Scientist: The target is a DUF4296 domain-containing protein from Pontibacter.

Target sequence: MVPQEKMVRILADVHTAEAIIETSVIYPDTSLMVFNREQEEILKKHGVSKEDFRTSYRYYLDNLREMDKLYEIIVDTLSVRESKAQAAGSSEQQ

Starting nanobody binder, numbered sequentially: QVQLVESGGGLVQPGRSLRLSCAASGYISPLYEMAWYRQAPGKQRELVASIYPFDTTKYADSVKGRFTISRDNGKNTVYLQMNSLKPEDTAVYYCNVREKDYWGQGTQVTVSS

Predicted complex (target, then binder):
């Protein structure tokens, strides 16, 4: 089982990558390819195999109260990240 | 508006295989649950298989070991590989995206000798 704090960080990174992809002007098939590459890099960054993540995610699917607790933390994490990004105001580089 | 279109249904003999496809007309987040449901005549619609982030899958007990749900990298398509088909698998199969409540119109699968 992947520890809860790693699950939070992985899923927060995944949702962050998803949000970036959704604002892109690229086609849906390309968006999925980019997402799949990003998820592989995210798991590698956290030292978690695809199988271990899958097994841990399945546990939460079978234990919805634990999934709710997990996502409360994920939502808080994403809210903090969003607030920091807005304060930085650095998107004009492109 | 994202539209889901199922295909690959048909009439087959018991023991044979079919592969169902569900093509989405637009981007569907891999963070969303995609699922196959089926509804046989006179019965309630039932969940057959689900796919979640990082290819996590869930199956109804009646299809475990025979059916496989998958998502194609680089395509907006989800598949249901149905092996060792039985007459009780006869139903209309629907594709669904749970978080958006998107449904396709269904594809008929009939397993009969």
């Amino acid at each position: 089982m992947v520890p809860q704090e790693k699950m939070v960080r992985i899923l927060a990174d995944v949702h962050t990558a998803e949000a970036i992809i959704e604002t892109s002007v690229i086609y849906p098939d390309t968006s999925l390819m980019v997402f799949n590459r990003e998820q592989e890099e995210i798991l590698k960054k956290h030292g978690v195999s695809k199988e271990d993540f899958r097994t841990s995610y399945r546990y939460y699917l079978d234990n919805l109260r634990e999934m709710d607790k997990l996502y409360e933390i994920i939502v808080d994490t994403l809210s903090v990240r969003e607030s920091k990004a807005q304060a930085a105001g650095s998107s004009e580089q492109q | 508006q994202v539209q889901l279109v199922e295909s690959g249904g048909g009439l087959v003999q018991p023991g044979r295989s079919l592969r169902l496809s569900c093509a989405a007309s637009g981007y569907i987040s891999p963070l969303y649950e995609m699922a196959w449901y089926r509804q046989a005549p006179g019965k309630q619609r039932e969940l057959v298989a689900s796919i979640y982030p990082f290819d996590t899958t869930k199956y109804a007990d009646s299809v475990k070991g025979r059916f496989t749900i998958s998502r194609d990298n680089g395509k907006n398509t989800v598949y249901l590989q149905m092996n060792s088909l039985k007459p009780e698998d006869t139903a209309v199969y629907y594709c669904n995206v749970r978080e958006k409540d998107y449904w396709g119109q269904g594809t008929q699968v009939t397993v009969s000798s």

Colleague: All structures and binding outcomes here are computational estimates, and none has been measured.

Scientist: Is it true that changing the binder's proline 30 to valine, in CDR1, weakens binding?

Colleague: No, predicted binding is stronger, so this becomes the incumbent. Proline rests against the target's Leu32 and Phe35. Valine keeps Phe35 and adds a backbone hydrogen bond to the target's Glu18. Proline has no amide hydrogen to donate, which may explain the gain.

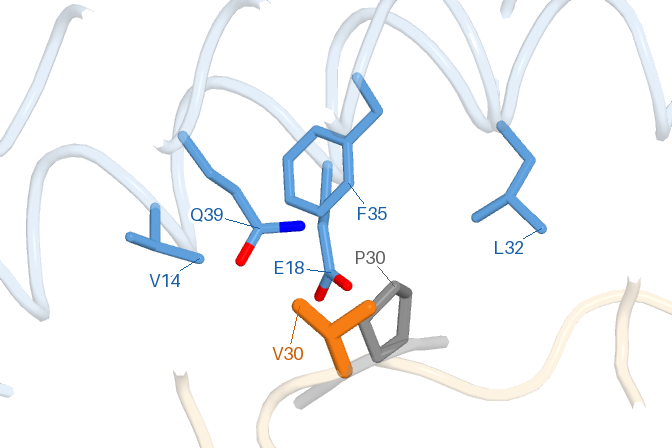
Proline 30 to valine near the target's Glu18, Leu32 and Phe35, with the old side chain gray, the new one orange and target residues blue. Only one of the repeated predictions is pictured each time, with dashes for its possible hydrogen bonds; some don't hold up in repeat predictions, and the text doesn't count them.

Scientist: I'm thinking about valine 30 to tryptophan. Worth it?

Colleague: Probably not; binding is predicted to fall. Tryptophan keeps valine's contacts and also reaches the target's Val14 and Gln39, but the binder shifts, and its Tyr52 leaves the target's Tyr57 and Leu61. Accommodating the ring seems to cost packing elsewhere. Valine stays.

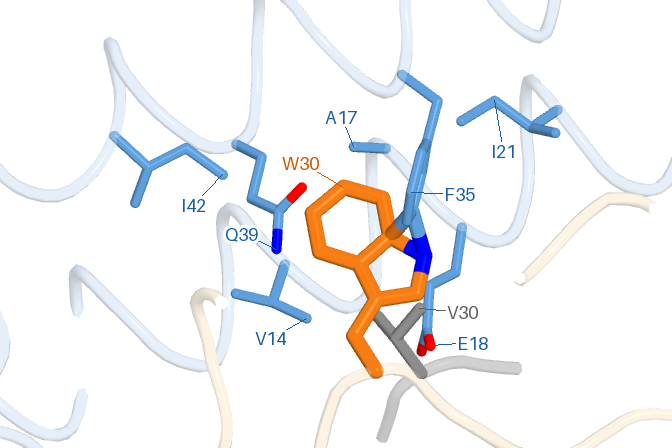
Valine 30 to tryptophan among the target's Val14, Glu18, Phe35 and Gln39.

Scientist: True or false: leucine 31 to arginine, also in CDR1, would boost affinity.

Colleague: False; predicted affinity stays level, so leucine remains. Arginine trades packing against the target's Val14 and His15 for a salt bridge with its Glu18. The binder's Tyr27 and Val30 lose their hydrogen bonds to that glutamate, perhaps cancelling the benefit.

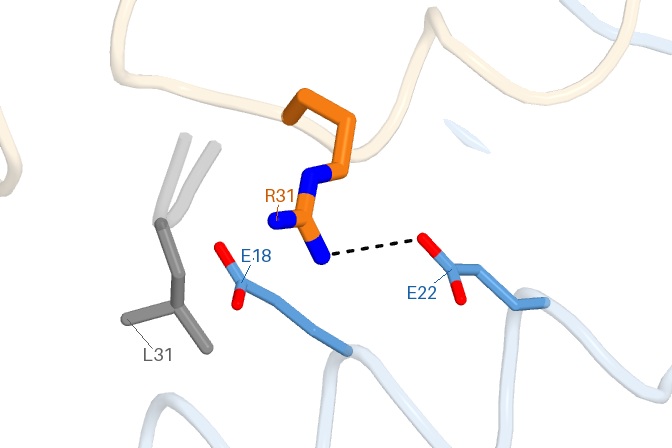
Leucine 31 to arginine by the target's Glu18 and Glu22, with the old binder laid onto the new pose.

Scientist: Is tyrosine 52 to arginine, in CDR2, predicted to make a better binder?

Colleague: No, predicted far worse, and the edit is dropped. Tyrosine lies against the target's Tyr57 and Leu61, a surface that plausibly suits an aromatic ring better than a flexible, charged chain. The variant cannot be placed reliably on the target, so its contacts are unknown.

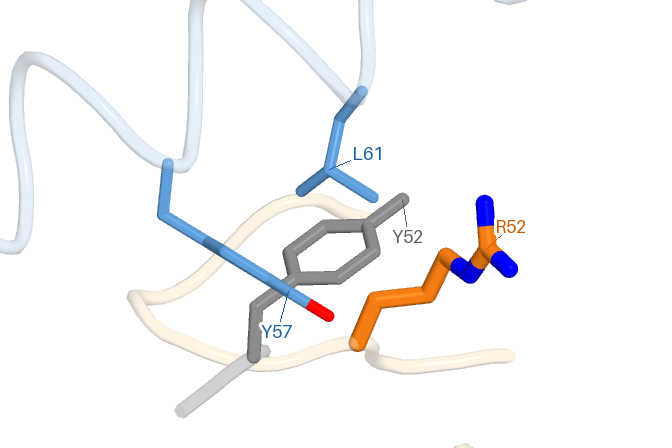
Tyrosine 52 to arginine beside the target's Tyr57 and Leu61.

Scientist: Does tyrosine 27 to leucine, in CDR1, strengthen binding?

Colleague: No, modelled binding stays about the same, and the incumbent stands. Tyrosine touches and hydrogen-bonds to the target's Glu18, whereas leucine leans on its Glu22. The binder's Val30 also loses its bond to Glu18, so those bonds appear dispensable here.

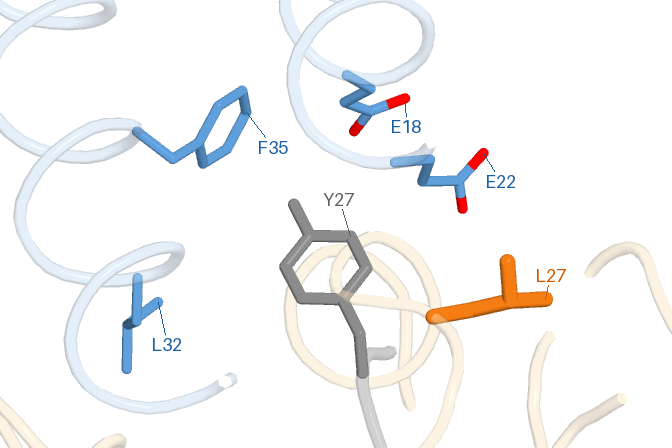
Tyrosine 27 to leucine near the target's Glu18 and Glu22.

Scientist: Is it true that the tyrosine 27 to phenylalanine variant binds more poorly than the incumbent?

Colleague: No, it is predicted to bind more strongly and takes over. Without the hydroxyl, the ring has no lasting target contact, and the binder's Ser29 and Val30 also lose their bonds to the target's Glu18. Meanwhile Val30 gains the target's Leu32, and the binder's Leu31 moves from the target's Val14 toward Glu18 and Glu22. The loop may sit better, but the contacts don't clearly explain the gain.

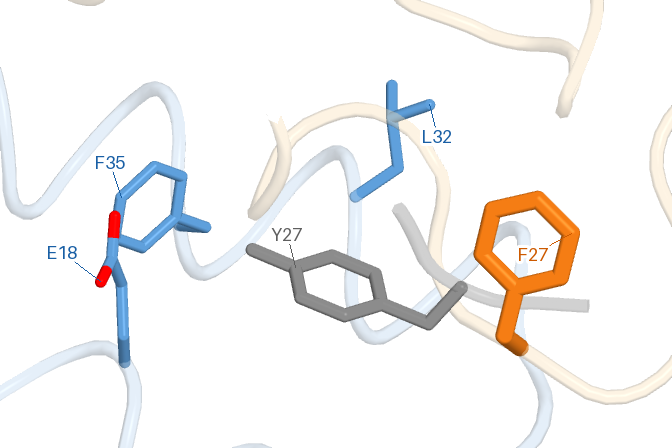
Tyrosine 27 to phenylalanine with the target's Glu18, Leu32 and Phe35.

Scientist: Would leucine 31 to phenylalanine be worth it?

Colleague: Probably not; a large drop in binding is predicted, so leucine stays. In this incumbent it nestles against the target's Glu18, Glu22 and Phe35. Phenylalanine yields no trustworthy pose, perhaps because the larger ring fits badly with the loop seated this way.

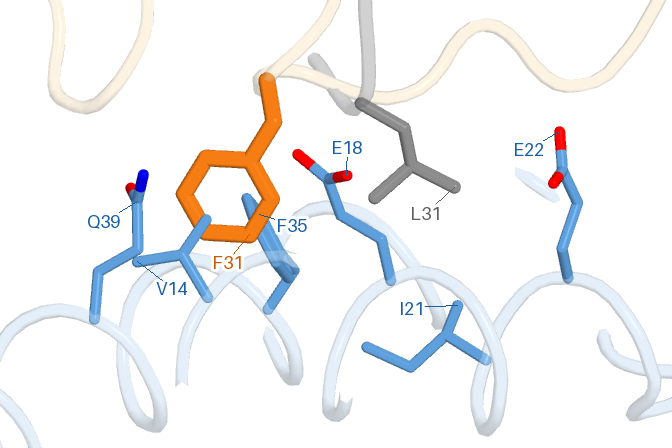
Leucine 31 to phenylalanine near the target's Glu18, Glu22 and Phe35, with the variant laid onto the earlier pose.

Scientist: True or false: proline 53 to isoleucine, in CDR2, would raise affinity.

Colleague: True, predicted affinity goes up, and isoleucine is carried forward. Proline touches only the target's Tyr57. Isoleucine keeps that contact and extends to the target's Leu11, Val14 and Phe53, so its branched hydrocarbon chain probably fills a hydrophobic patch that proline leaves open.

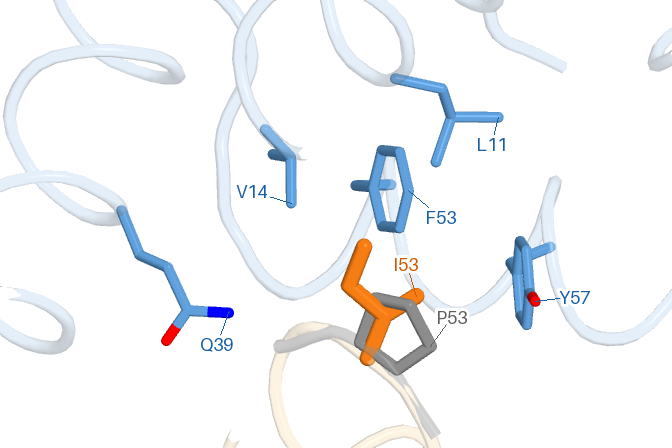
Proline 53 to isoleucine among the target's Leu11, Val14, Phe53 and Tyr57.

Scientist: Is the phenylalanine 54 to tyrosine variant, next along the loop, predicted to be better?

Colleague: No, predicted comparable, so phenylalanine is retained. Both rings sit against the target's Val14, Gln39, Leu43 and Phe53, with a backbone hydrogen bond to its Arg54. Tyrosine exchanges the target's Ile10 for Lys50 and bonds to the backbone of Gln39. That bond may merely repay the cost of taking a hydroxyl out of water.

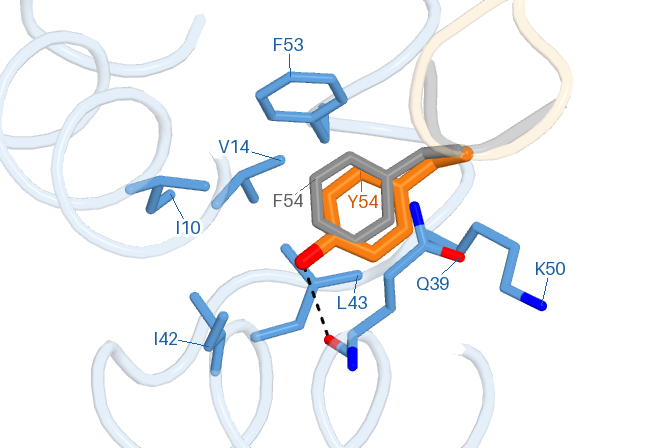
Phenylalanine 54 to tyrosine among the target's Ile10, Gln39, Leu43, Lys50 and Phe53.

Scientist: Does threonine 56 to valine, also in CDR2, strengthen binding?

Colleague: No, computed binding gets much weaker, and threonine stays. It packs against the target's Arg54, Tyr57 and Arg58; valine swaps Arg58 for the target's Phe53. The binder's Asp55 gains a salt bridge with Arg54, but its Ile53 loses the target's Leu11. The side chains are similar in shape, so the hydroxyl may matter in these polar surroundings.

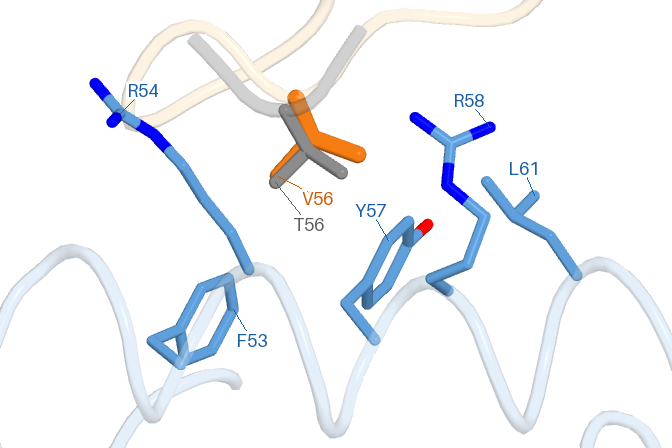
Threonine 56 to valine beside the target's Arg54, Tyr57 and Arg58.

Scientist: Is it true that leucine 31 to phenylalanine, made on the current incumbent, weakens binding?

Colleague: No, this time stronger binding is predicted, and the variant becomes the incumbent. Leucine lies against the target's Glu18, Glu22 and Phe35, while phenylalanine settles on its Val14, His15 and Glu18. The binder's Phe27 now meets Glu18 and Glu22, and its Ser29 bonds to Glu18 again, although its Tyr32 loses a bond to Glu22. Only the binder's Ile53 differs from the earlier attempt, suggesting that CDR2 influences how CDR1 can sit.

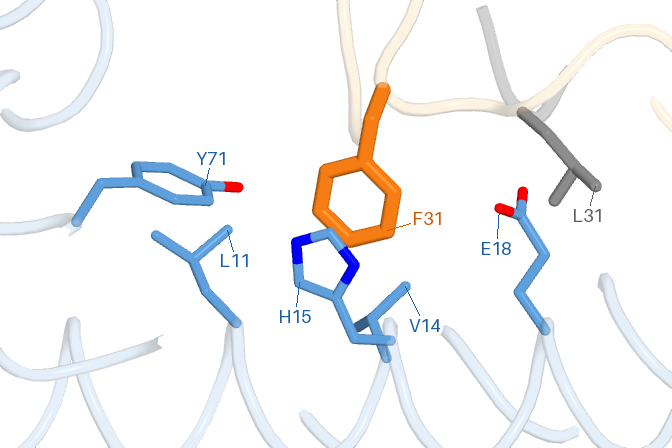
Leucine 31 to phenylalanine near the target's Val14, His15 and Glu18, with the old binder laid onto the new pose.

Scientist: What about phenylalanine 31 to histidine? Worth it?

Colleague: Probably not; predicted binding falls sharply, so phenylalanine stays. Histidine leaves the target's Val14 and His15 for its Glu22 and Phe35, hydrogen-bonding to Glu22. The binder moves, and its Phe27 and Ser29 lose their hold on the target's Glu18. The smaller, polar ring seems unable to maintain the incumbent's arrangement.

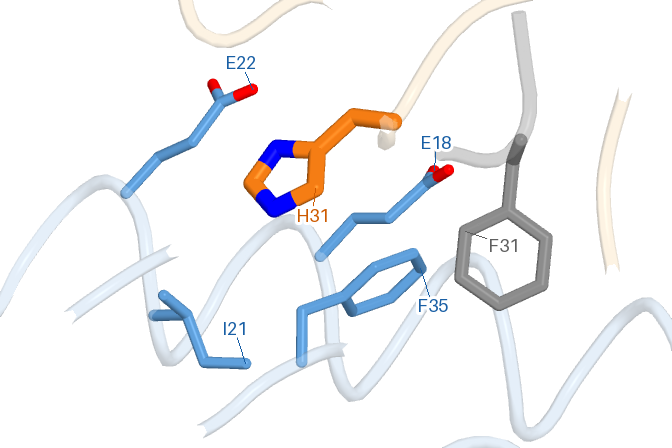
Phenylalanine 31 to histidine near the target's Glu18, Glu22 and Phe35, with the old binder laid onto the new pose.

Scientist: True or false: valine 30 to leucine would boost affinity.

Colleague: False; predicted affinity goes far down, and valine is kept. Leucine retains the target's Phe35 and adds its Leu32, but loses the backbone bond to Glu18. The pose changes, and the binder's Phe27 and Ser29 again part from that glutamate. As with tryptophan, extra bulk here appears to displace the binder.

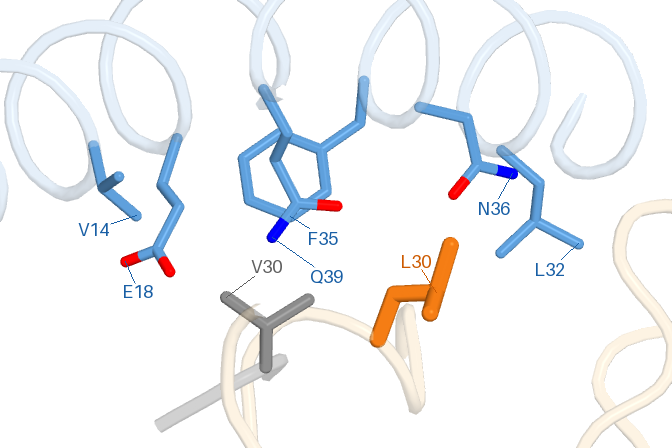
Valine 30 to leucine with the target's Glu18, Leu32 and Phe35.

Scientist: Is aspartate 55 to phenylalanine, in CDR2, predicted to give a better binder?

Colleague: No, predicted worse, so aspartate remains. Either residue only grazes the target's Arg54, and the contacts don't explain the loss. Possibly a negative charge suits that neighbor better than a hydrophobic ring with little to cover.

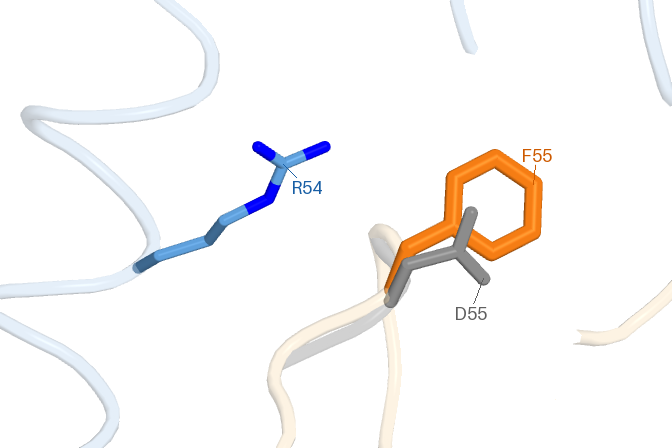
Aspartate 55 to phenylalanine beside the target's Arg54.

Scientist: Does glutamate 99 to serine, in CDR3, strengthen binding?

Colleague: No, predicted binding is much weaker, and the edit is set aside. Neither residue makes sustained contact with the target, yet the binder's Phe27 and Val30 lose their interactions with the target's Glu18. Glutamate may support CDR1 indirectly, though the contacts don't show how.

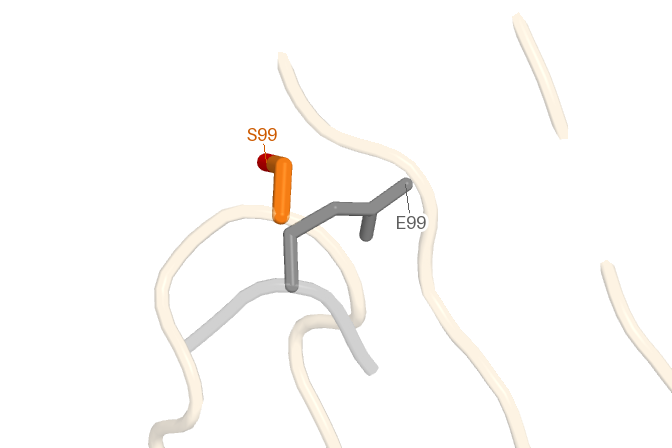
Glutamate 99 to serine, with no target residue close enough to draw.

Scientist: Is it true that serine 29 to asparagine, in CDR1, binds more poorly than the incumbent?

Colleague: Yes, weaker binding is predicted, so serine stays. Both hydrogen-bond to the target's Glu18, and asparagine also presses against it. However, the binder's Val30 trades its backbone bond to Glu18 for simple packing, and its Phe31 loses that contact. The longer side chain may crowd its neighbors.

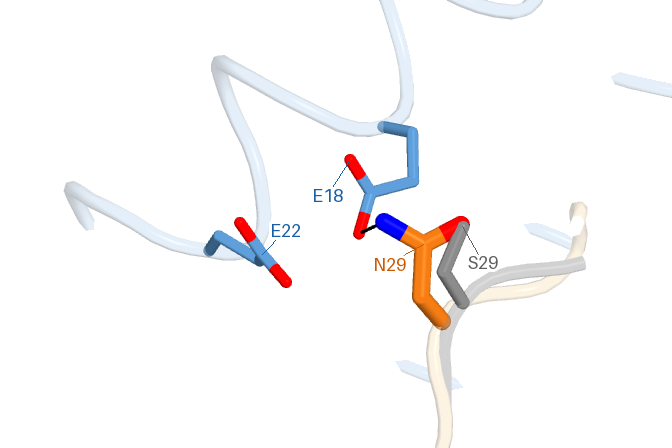
Serine 29 to asparagine near the target's Glu18 and Glu22.

Scientist: Which design is best overall?

Colleague: The incumbent, carrying tyrosine 27 to phenylalanine, proline 30 to valine, leucine 31 to phenylalanine and proline 53 to isoleucine. It is predicted to bind far better than the start, with a confidently modelled interface.

Its sequence: QVQLVESGGGLVQPGRSLRLSCAASGFISVFYEMAWYRQAPGKQRELVASIYIFDTTKYADSVKGRFTISRDNGKNTVYLQMNSLKPEDTAVYYCNVREKDYWGQGTQVTVSS

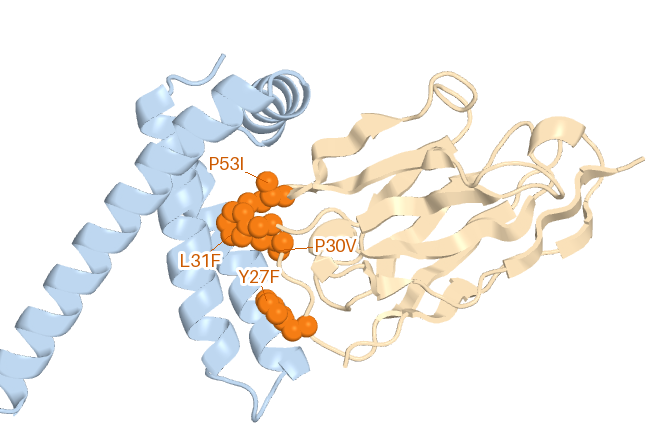
The whole final complex, with the target pale blue, the binder pale orange and the side chains that differ from the start as orange spheres.

Scientist: So what does this target want from a binder?

Colleague: The predictions favor hydrophobic side chains fitted against its helices by CDR1 and CDR2. In CDR1, that means a compact Val30 on the target's Phe35 and, with isoleucine at binder position 53, Phe31 on the target's Val14 and His15. The binder's Phe27, small polar Ser29 and Val30 backbone gather around the target's Glu18.

In CDR2, they favor an aromatic Tyr52 on the target's Tyr57 and Leu61, Ile53 against the target's Val14 and Phe53, and phenylalanine or tyrosine at 54 near the target's Gln39 and Leu43. Polar residues complete the interface: the binder's Thr56 and Thr57 meet the target's Arg58, and the binder's Lys58 pairs with the target's Asp62, though binder positions 57 and 58 are untested.

In the binder, the predictions argue against extra bulk at 29 or 30, histidine at 31, arginine at 52, hydrophobic replacements at 55 or 56, and serine at 99. A new hydrogen bond or salt bridge is no guarantee of a predicted gain, so judge each edit by what its neighbors keep or lose.